Substitutions in a minibinder against an McjB domain protein

The target is the microcin J25-processing protein McjB C-terminal domain-containing protein from Bacillales.

Target sequence: MKLLKRIKSFLFINNTTKLLFLEAYLFLAWARFIKSKKFSKVASFLGTQMGETTLSLDKANYKVLRDISQSVHIMSKYTFWESMCLVRAIAAMKMLERRNIESTIYLGTAKDEAGKLIAHAWTRSGPFYITGAEEMDRFVIVSKFAKRIERK

Starting minibinder sequence: MSEEAKKLFKLLREFEDSYSKAKTPQQAKLRLEKYLSKGFLLAFEAYDKGISKEEMEKFLDAFEKFLEKEGYKEELKIIKSLKKFFEELYKKQ

Backbone model:
Amino acid sequence: MKLLKRIKSFLFINNTTKLLFLEAYLFLAWARFIKSKKFSKVASFLGTQMGETTLSLDKANYKVLRDISQSVHIMSKYTFWESMCLVRAIAAMKMLERRNIESTIYLGTAKDEAGKLIAHAWTRSGPFYITGAEEMDRFVIVSKFAKRIERK
Amino acid sequence: MSEEAKKLFKLLREFEDSYSKAKTPQQAKLRLEKYLSKGFLLAFEAYDKGISKEEMEKFLDAFEKFLEKEGYKEELKIIKSLKKFFEELYKKQ
Repeated sequence: MKLLKRIKSFLFINNTTKLLFLEAYLFLAWARFIKSKKFSKVASFLGTQMGETTLSLDKANYKVLRDISQSVHIMSKYTFWESMCLVRAIAAMKMLERRNIESTIYLGTAKDEAGKLIAHAWTRSGPFYITGAEEMDRFVIVSKFAKRIERK
Repeated sequence: MSEEAKKLFKLLREFEDSYSKAKTPQQAKLRLEKYLSKGFLLAFEAYDKGISKEEMEKFLDAFEKFLEKEGYKEELKIIKSLKKFFEELYKKQ
């Protein structure tokens, strides 16, 4: 029954939403490829290091932000590979960048129950957390990157 | 209380509980930011589903009072901007 329900949901999605899901999937794939590179190269791509974009609310963007967040979350469950927190954060940042919407990626560390160092990444645009928000309060921020929109 | 209002005030109670248990100022701020983000999205959803102006204002006022009490000036500006936004939306109904 769950498969039939998912097929019905997909069939009733309008074409714009289907294109958004395809975009999310492609950026998740691309972000996974980029993640495999040296972090120093990945970091330069994420934006201005130690920069932060505004918290100000842009009323016109809230639906777009919600749709991007949902599409990345949903599509990350259907990728053939594991879509880790950094992969999701990068994909969301790219989808926002394509729409001239600035964002900030945060990197944080914590220790798990066994005392091992773990890392997490999350993405914010305005006052909205697009990916990774559920666990972000477990972590200490060690880096942040502002992807600002160039006016050309 | 409408179902949408129940969801909003449940979120607010969860926030207050989570915030009170924070061990550092940074953790407290991240919990605040997490729940503000969730609250804003839920508020927009509730508006789309027909929550009354009165119920929306009660929710936003509660968040505003918390931010004012705790001294979160930047987040307070955001809540005030959101209150103005919903005021405009309800006028267009």

All structures and binding outcomes here are predictions from modeled complexes, not measurements.

1. The Q26->A variant is predicted to keep about the affinity of the starting design. Q26, in the binder's second helix, only grazes target residues F139, V140 and I141, and alanine makes no lasting contact. Binder L30 also loses its contact with target M136, at no evident cost. The starting design stays.

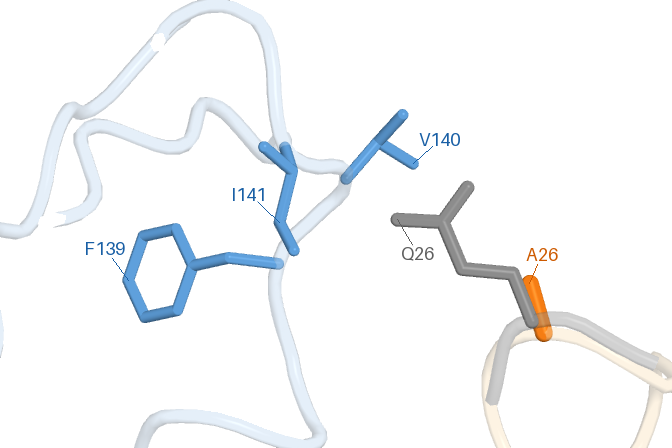
Binder substitution Q26->A, with the old side chain in gray, the new one in orange, and target F139, V140 and I141 in blue. These views use one predicted model apiece and draw its polar contacts as dashes; some don't hold up in repeat predictions, and the text doesn't count them.

2. Combining S37->V and L82->V seems to hurt predicted binding badly. Binder S37, in helix 2, sits against target F128 and Y129 and hydrogen bonds to the Y129 backbone, while binder L82, in helix 4, meets target L57. Valine lacks serine's hydroxyl and leucine's reach, so either substitution could be responsible. The variant cannot be placed reliably on the target, which leaves its contacts unknown.

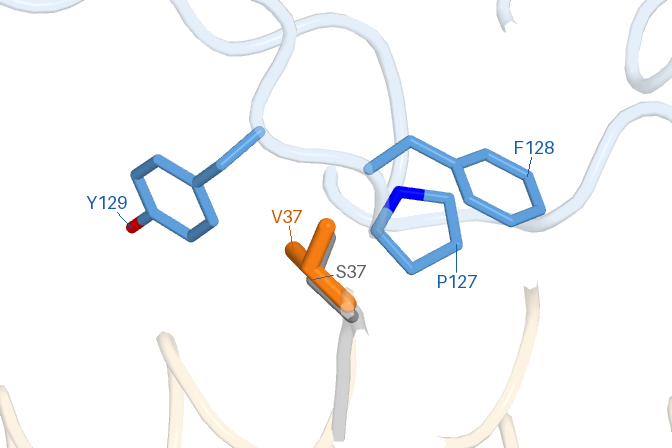
S37->V, laid onto the earlier design's pose, with target P127, F128 and Y129.

3. Under F40->I, predicted binding to the target is better. In helix 2, isoleucine keeps phenylalanine's contacts with target P127 and F128 and adds target L57, which binder L82 gives up. Elsewhere, binder Q27 settles against target D137, and binder E45 forms a salt bridge with target R66. A compact hydrophobic side chain may fit here more easily than a ring. F40->I is carried forward.

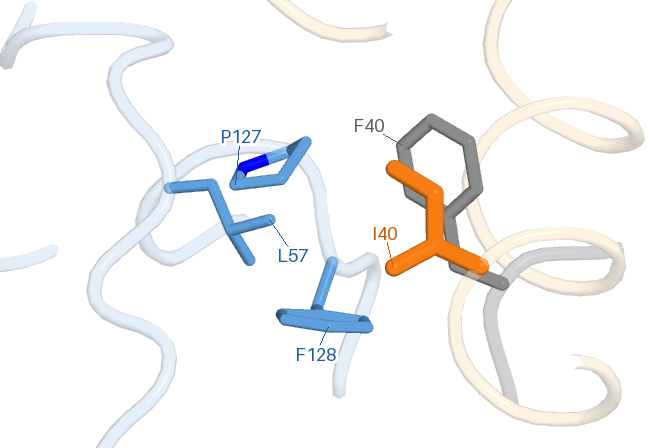
F40->I with target L57, P127 and F128.

4. The L41->W variant, set against the best design so far, is predicted to be a roughly equivalent binder. Leucine at this helix 2 position touches target Y62, R66 and F128, and tryptophan trades Y62 for target L65 and I130. Binder I78 gains target P127, while binder Q27 stops resting on target D137. The gains and losses may cancel, and leucine stays.

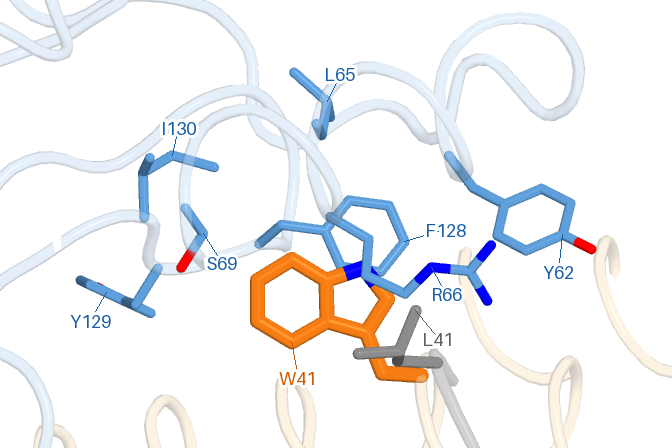
L41->W with target Y62, L65, R66, F128 and I130.

5. The variant with L41->F and F44->Y is expected to gain affinity for the target. Binder F41 keeps target R66 and F128 and exchanges Y62 for L65. One helical turn away, binder Y44 stays on target Y62 but lacks phenylalanine's contact with target K59. Binder I78 also gains target P127. A ring at 41 may fill the space between the target's helix and strand better, and a hydroxyl at 44 may suit the polar surroundings, but the credit cannot be divided. Both are carried forward.

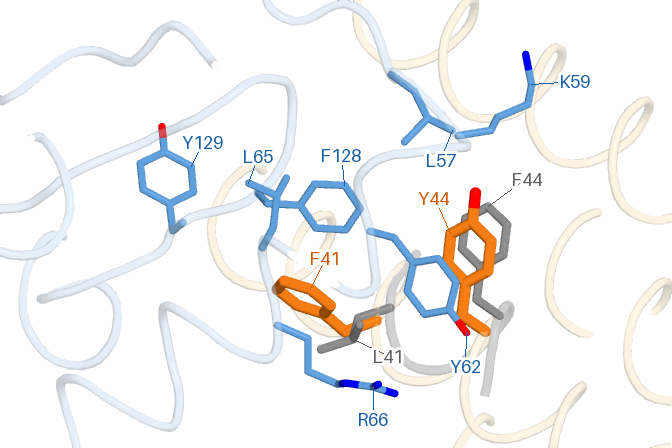
L41->F and F44->Y with target K59, Y62, L65, R66 and F128.

6. The I78->V change seems to help predicted binding. Valine, one carbon smaller, touches the same target loop residues as isoleucine, L55 and P127, and binder E75 now reaches L55 too. The shorter side chain may let helix 4 settle more comfortably against these loops. I78->V is carried forward.

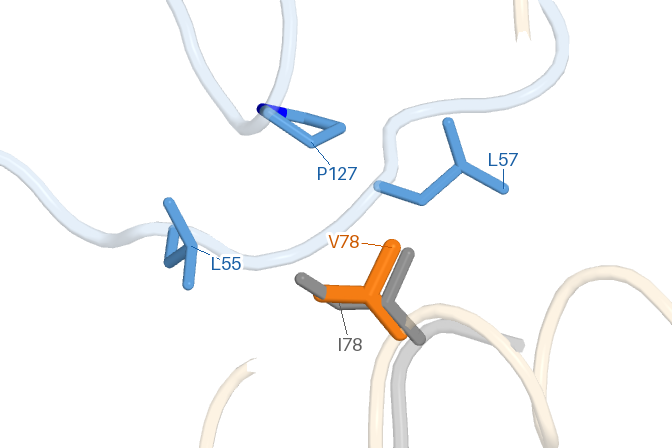
I78->V with target L55, L57 and P127.

7. Under Y44->V, modeled binding is far worse. Valine still touches target Y62, but the hydrogen bonds from binder D48 to target Y62 and from binder S81 to target K59 disappear. This suggests that the large ring supports the arrangement of its neighbors as well as making its own contact.

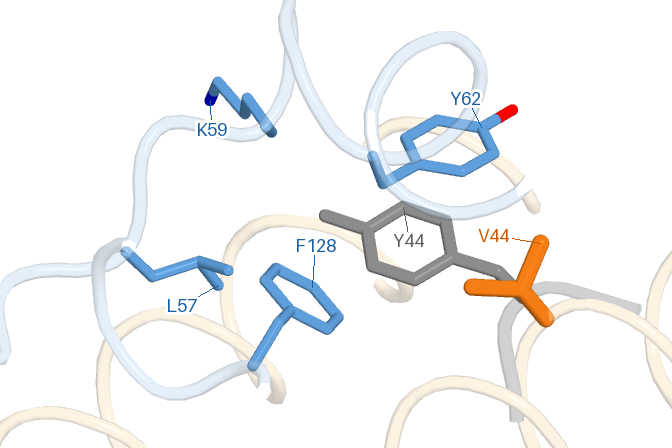
Y44->V with target L57, K59, Y62 and F128.

8. The variant with R31->E and E33->S, set against the best design so far, is predicted to be a much weaker binder. In helix 2, R31 forms a salt bridge with target D137, whereas glutamate puts a negative charge beside that acidic residue. Binder Q27 also loses its packing and hydrogen bond there. Serine at 33 keeps the contact with target Y129. Charge repulsion is a plausible cause, though neither substitution is tested alone.

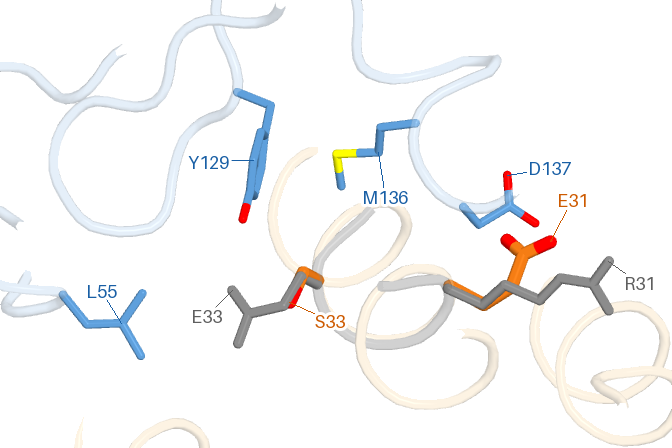
R31->E and E33->S with target Y129, M136 and D137.

9. The variant with E33->D and I40->K is expected to lose a great deal of affinity. Binder D33 adds a hydrogen bond to target Y129. Binder K40 lies against target P127 and F128 as isoleucine does, but brings a charge to a nonpolar surface, where shedding water is usually costly. Binder Q27, L30 and E75 lose packing against target D137, M136 and L55, respectively, although binder Y44 gains target F128. Neither substitution is kept.

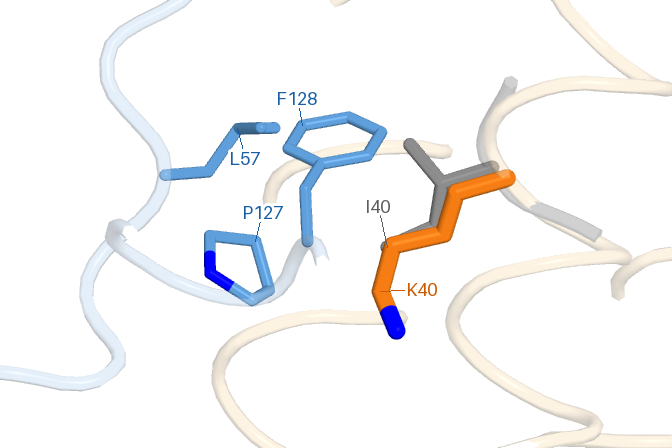
I40->K with target L57, P127 and F128.

10. Pairing F41->S with Y44->D seems to hurt modeled binding severely. In the best design so far, binder F41 spans target Y62, L65, R66 and F128, while serine merely brushes F128. Binder D44 keeps target Y62 and forms a salt bridge with R66, and binder Q26 gains a hydrogen bond to the backbone of target I141. The hydrogen bonds from binder D48 and S81 are lost. The new polar contacts apparently cannot make up for removing both rings.

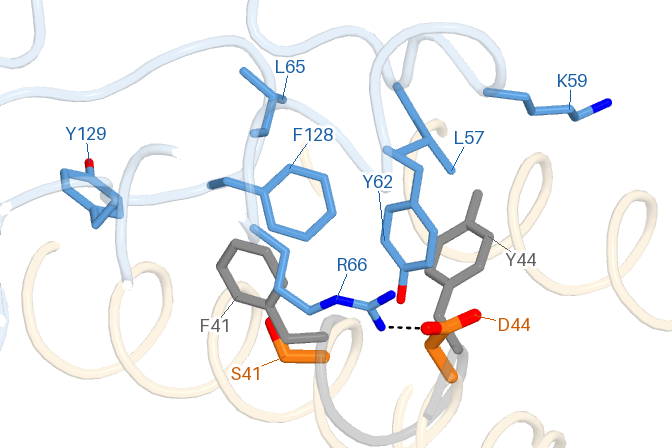
F41->S and Y44->D with target Y62, L65, R66 and F128.

11. Under E33->D alone, predicted binding is essentially unaffected. Both acidic side chains rest against target Y129, and the hydrogen bond that aspartate adds brings no clear benefit, so E33 stays. This points to I40->K as the likely source of the large loss in step 9.

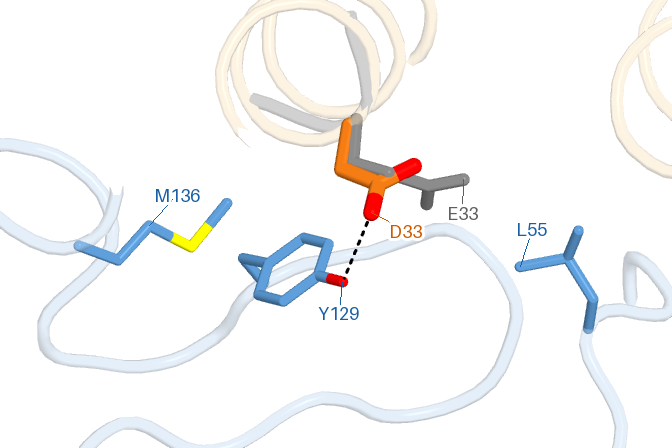
E33->D with target L55, Y129 and M136.

12. The variant with Y44->F and V78->I, set against the best design so far, is computed to be a weaker binder. Both substitutions restore starting residues. Binder F44 touches target K59 as well as Y62, binder I78 keeps target L55 and P127, and binder K34 loses its packing against target E134. These small shifts do not clearly explain the result. Undoing step 6 could account for it, so the value of the tyrosine hydroxyl remains uncertain.

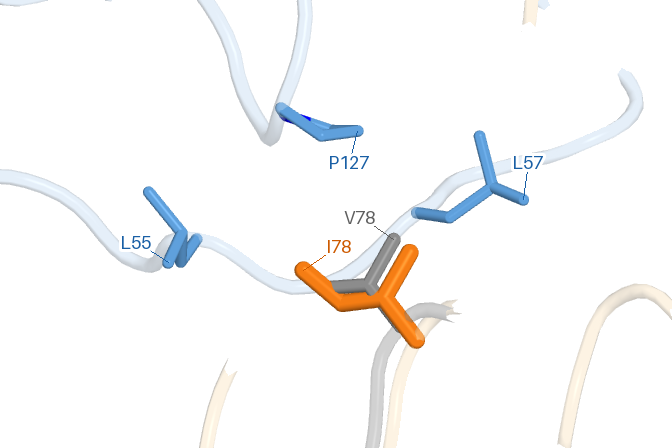
V78->I with target L55, L57 and P127.

13. The Y44->A variant is predicted to lose affinity for the target. Like valine in step 7, alanine still touches target Y62, while binder D48 and S81 lose their hydrogen bonds to target Y62 and K59. Both results argue for a large ring here. The contacts do not explain why alanine costs less than valine, though its greater ease in forming helices may contribute.

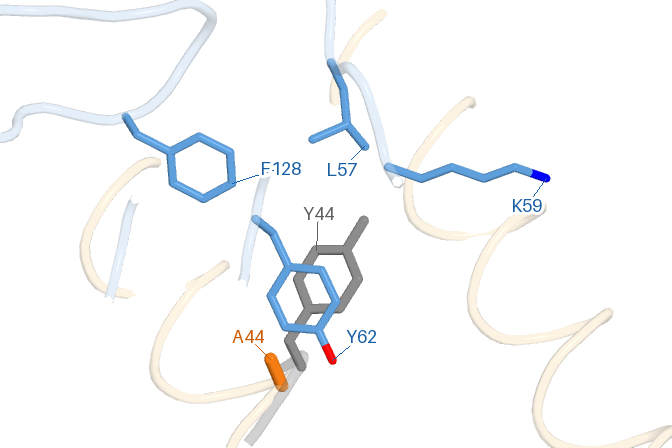
Y44->A with target L57, K59, Y62 and F128.

14. The D48->E change seems to do next to nothing for predicted binding. Glutamate at this helix 2 position keeps the hydrogen bond to target Y62 and adds a salt bridge with target R66, while binder S81 loses its hydrogen bond to target K59. The exchange may be roughly even, and D48 stays.

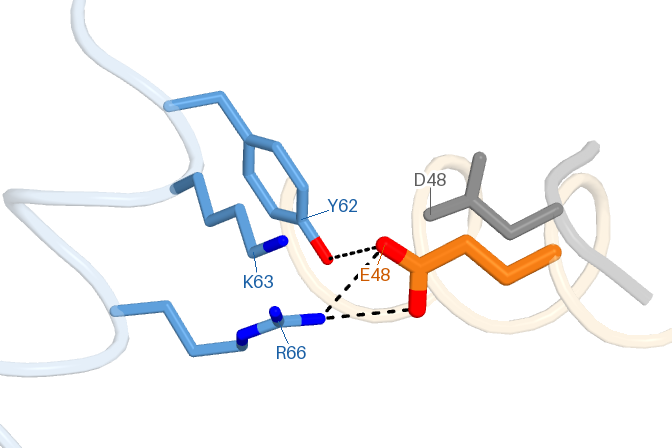
D48->E with target Y62, K63 and R66.

15. Under D48->V, computed binding is about the same. Valine gives up the hydrogen bond to target Y62 and finds no stable contact in its place. That bond therefore looks dispensable, and its loss alone is unlikely to explain steps 7 and 13. The best design so far is unchanged.

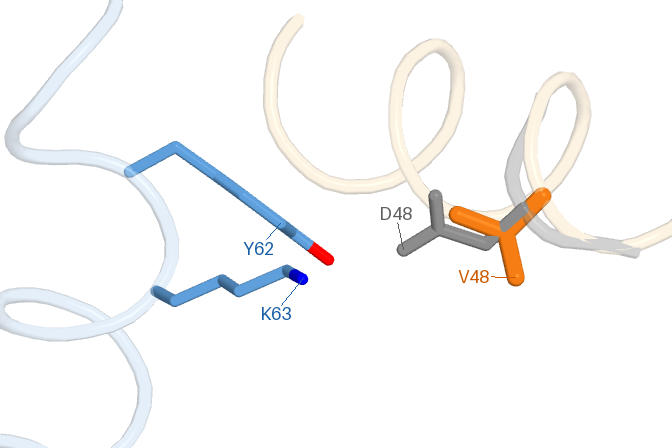
D48->V with target Y62 and K63.

16. The F15->L variant, set against the best design so far, is modeled as a nearly equivalent binder. Position 15 lies in the binder's first helix, where neither side chain makes sustained contact with the target. The hydrogen bond from binder S81 to target K59 disappears without an evident penalty. F15 stays.

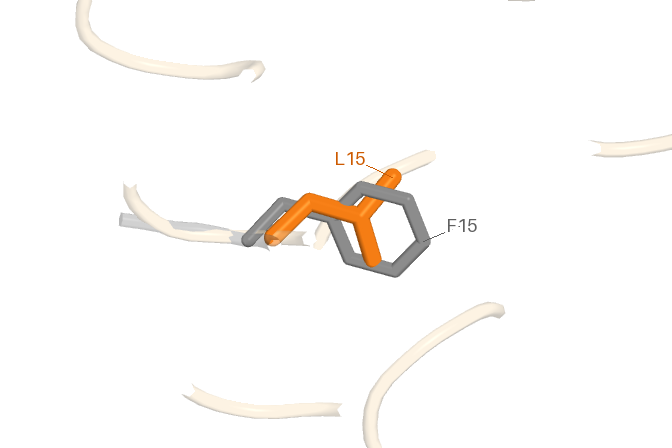
F15->L, with no target residue near enough to be drawn.

17. The variant with Q26->E and E33->D is expected to keep about the affinity of the best design so far. Neither residue at binder position 26 holds a contact with the target, and binder D33 again hydrogen bonds to target Y129. Binder Y44 gains target F128, while binder Q27 loses packing against target D137 and binder D48 loses its bond to target Y62. The result agrees with the tolerance seen in steps 1 and 11, and neither substitution is kept.

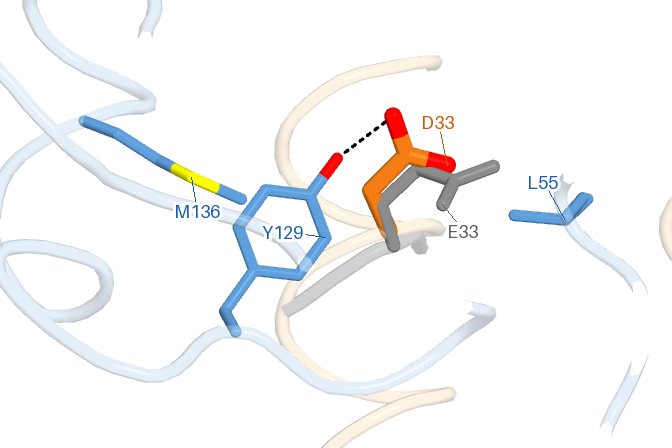
E33->D with target L55, Y129 and M136.

The best design overall comes from step 6 and carries F40->I, L41->F, F44->Y and I78->V. It is predicted to bind far better than the starting design, and its interface is modeled with confidence.

Final sequence: MSEEAKKLFKLLREFEDSYSKAKTPQQAKLRLEKYLSKGIFLAYEAYDKGISKEEMEKFLDAFEKFLEKEGYKEELKVIKSLKKFFEELYKKQ

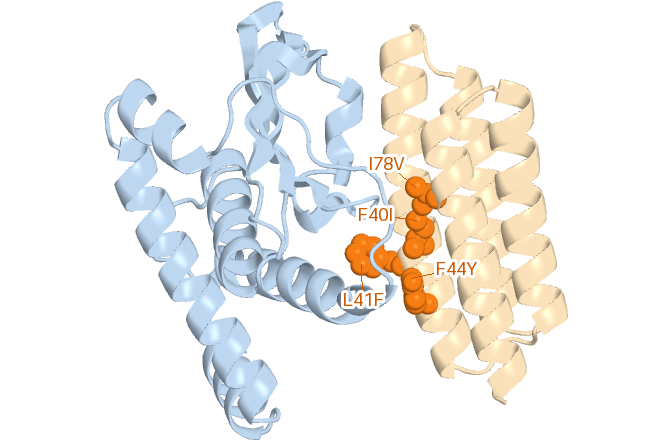
The whole final complex, with the target in pale blue, the binder in pale orange, and the side chains that differ from the start as orange spheres.

For this target, the predictions favor a hydrophobic center on binder helix 2, with side chains sized to their sites. Position 40, against target P127 and F128, does better with isoleucine than phenylalanine. The aromatic pair F41 and Y44 covers target Y62, L65, R66 and F128, although bulk alone is not enough, since tryptophan at 41 only matches leucine. On helix 4, valine at 78 suits target L55 and P127 better than isoleucine.

Around that center, the favored design keeps complementary polar residues. Binder S37 hydrogen bonds to the backbone of target Y129, and the positive binder residues R31, K34 and K38 pair with the acidic patch at target D137 and E134.

The predictions disfavor small side chains at 44 and, by inference, lysine at 40. Paired substitutions also warn against an acidic residue at 31, valines at 37 and 82, and small polar residues in place of the rings at 41 and 44, without isolating the cause. The single substitutions tried at 15, 26, 33 and 48 make little predicted difference, even when they add a hydrogen bond or salt bridge.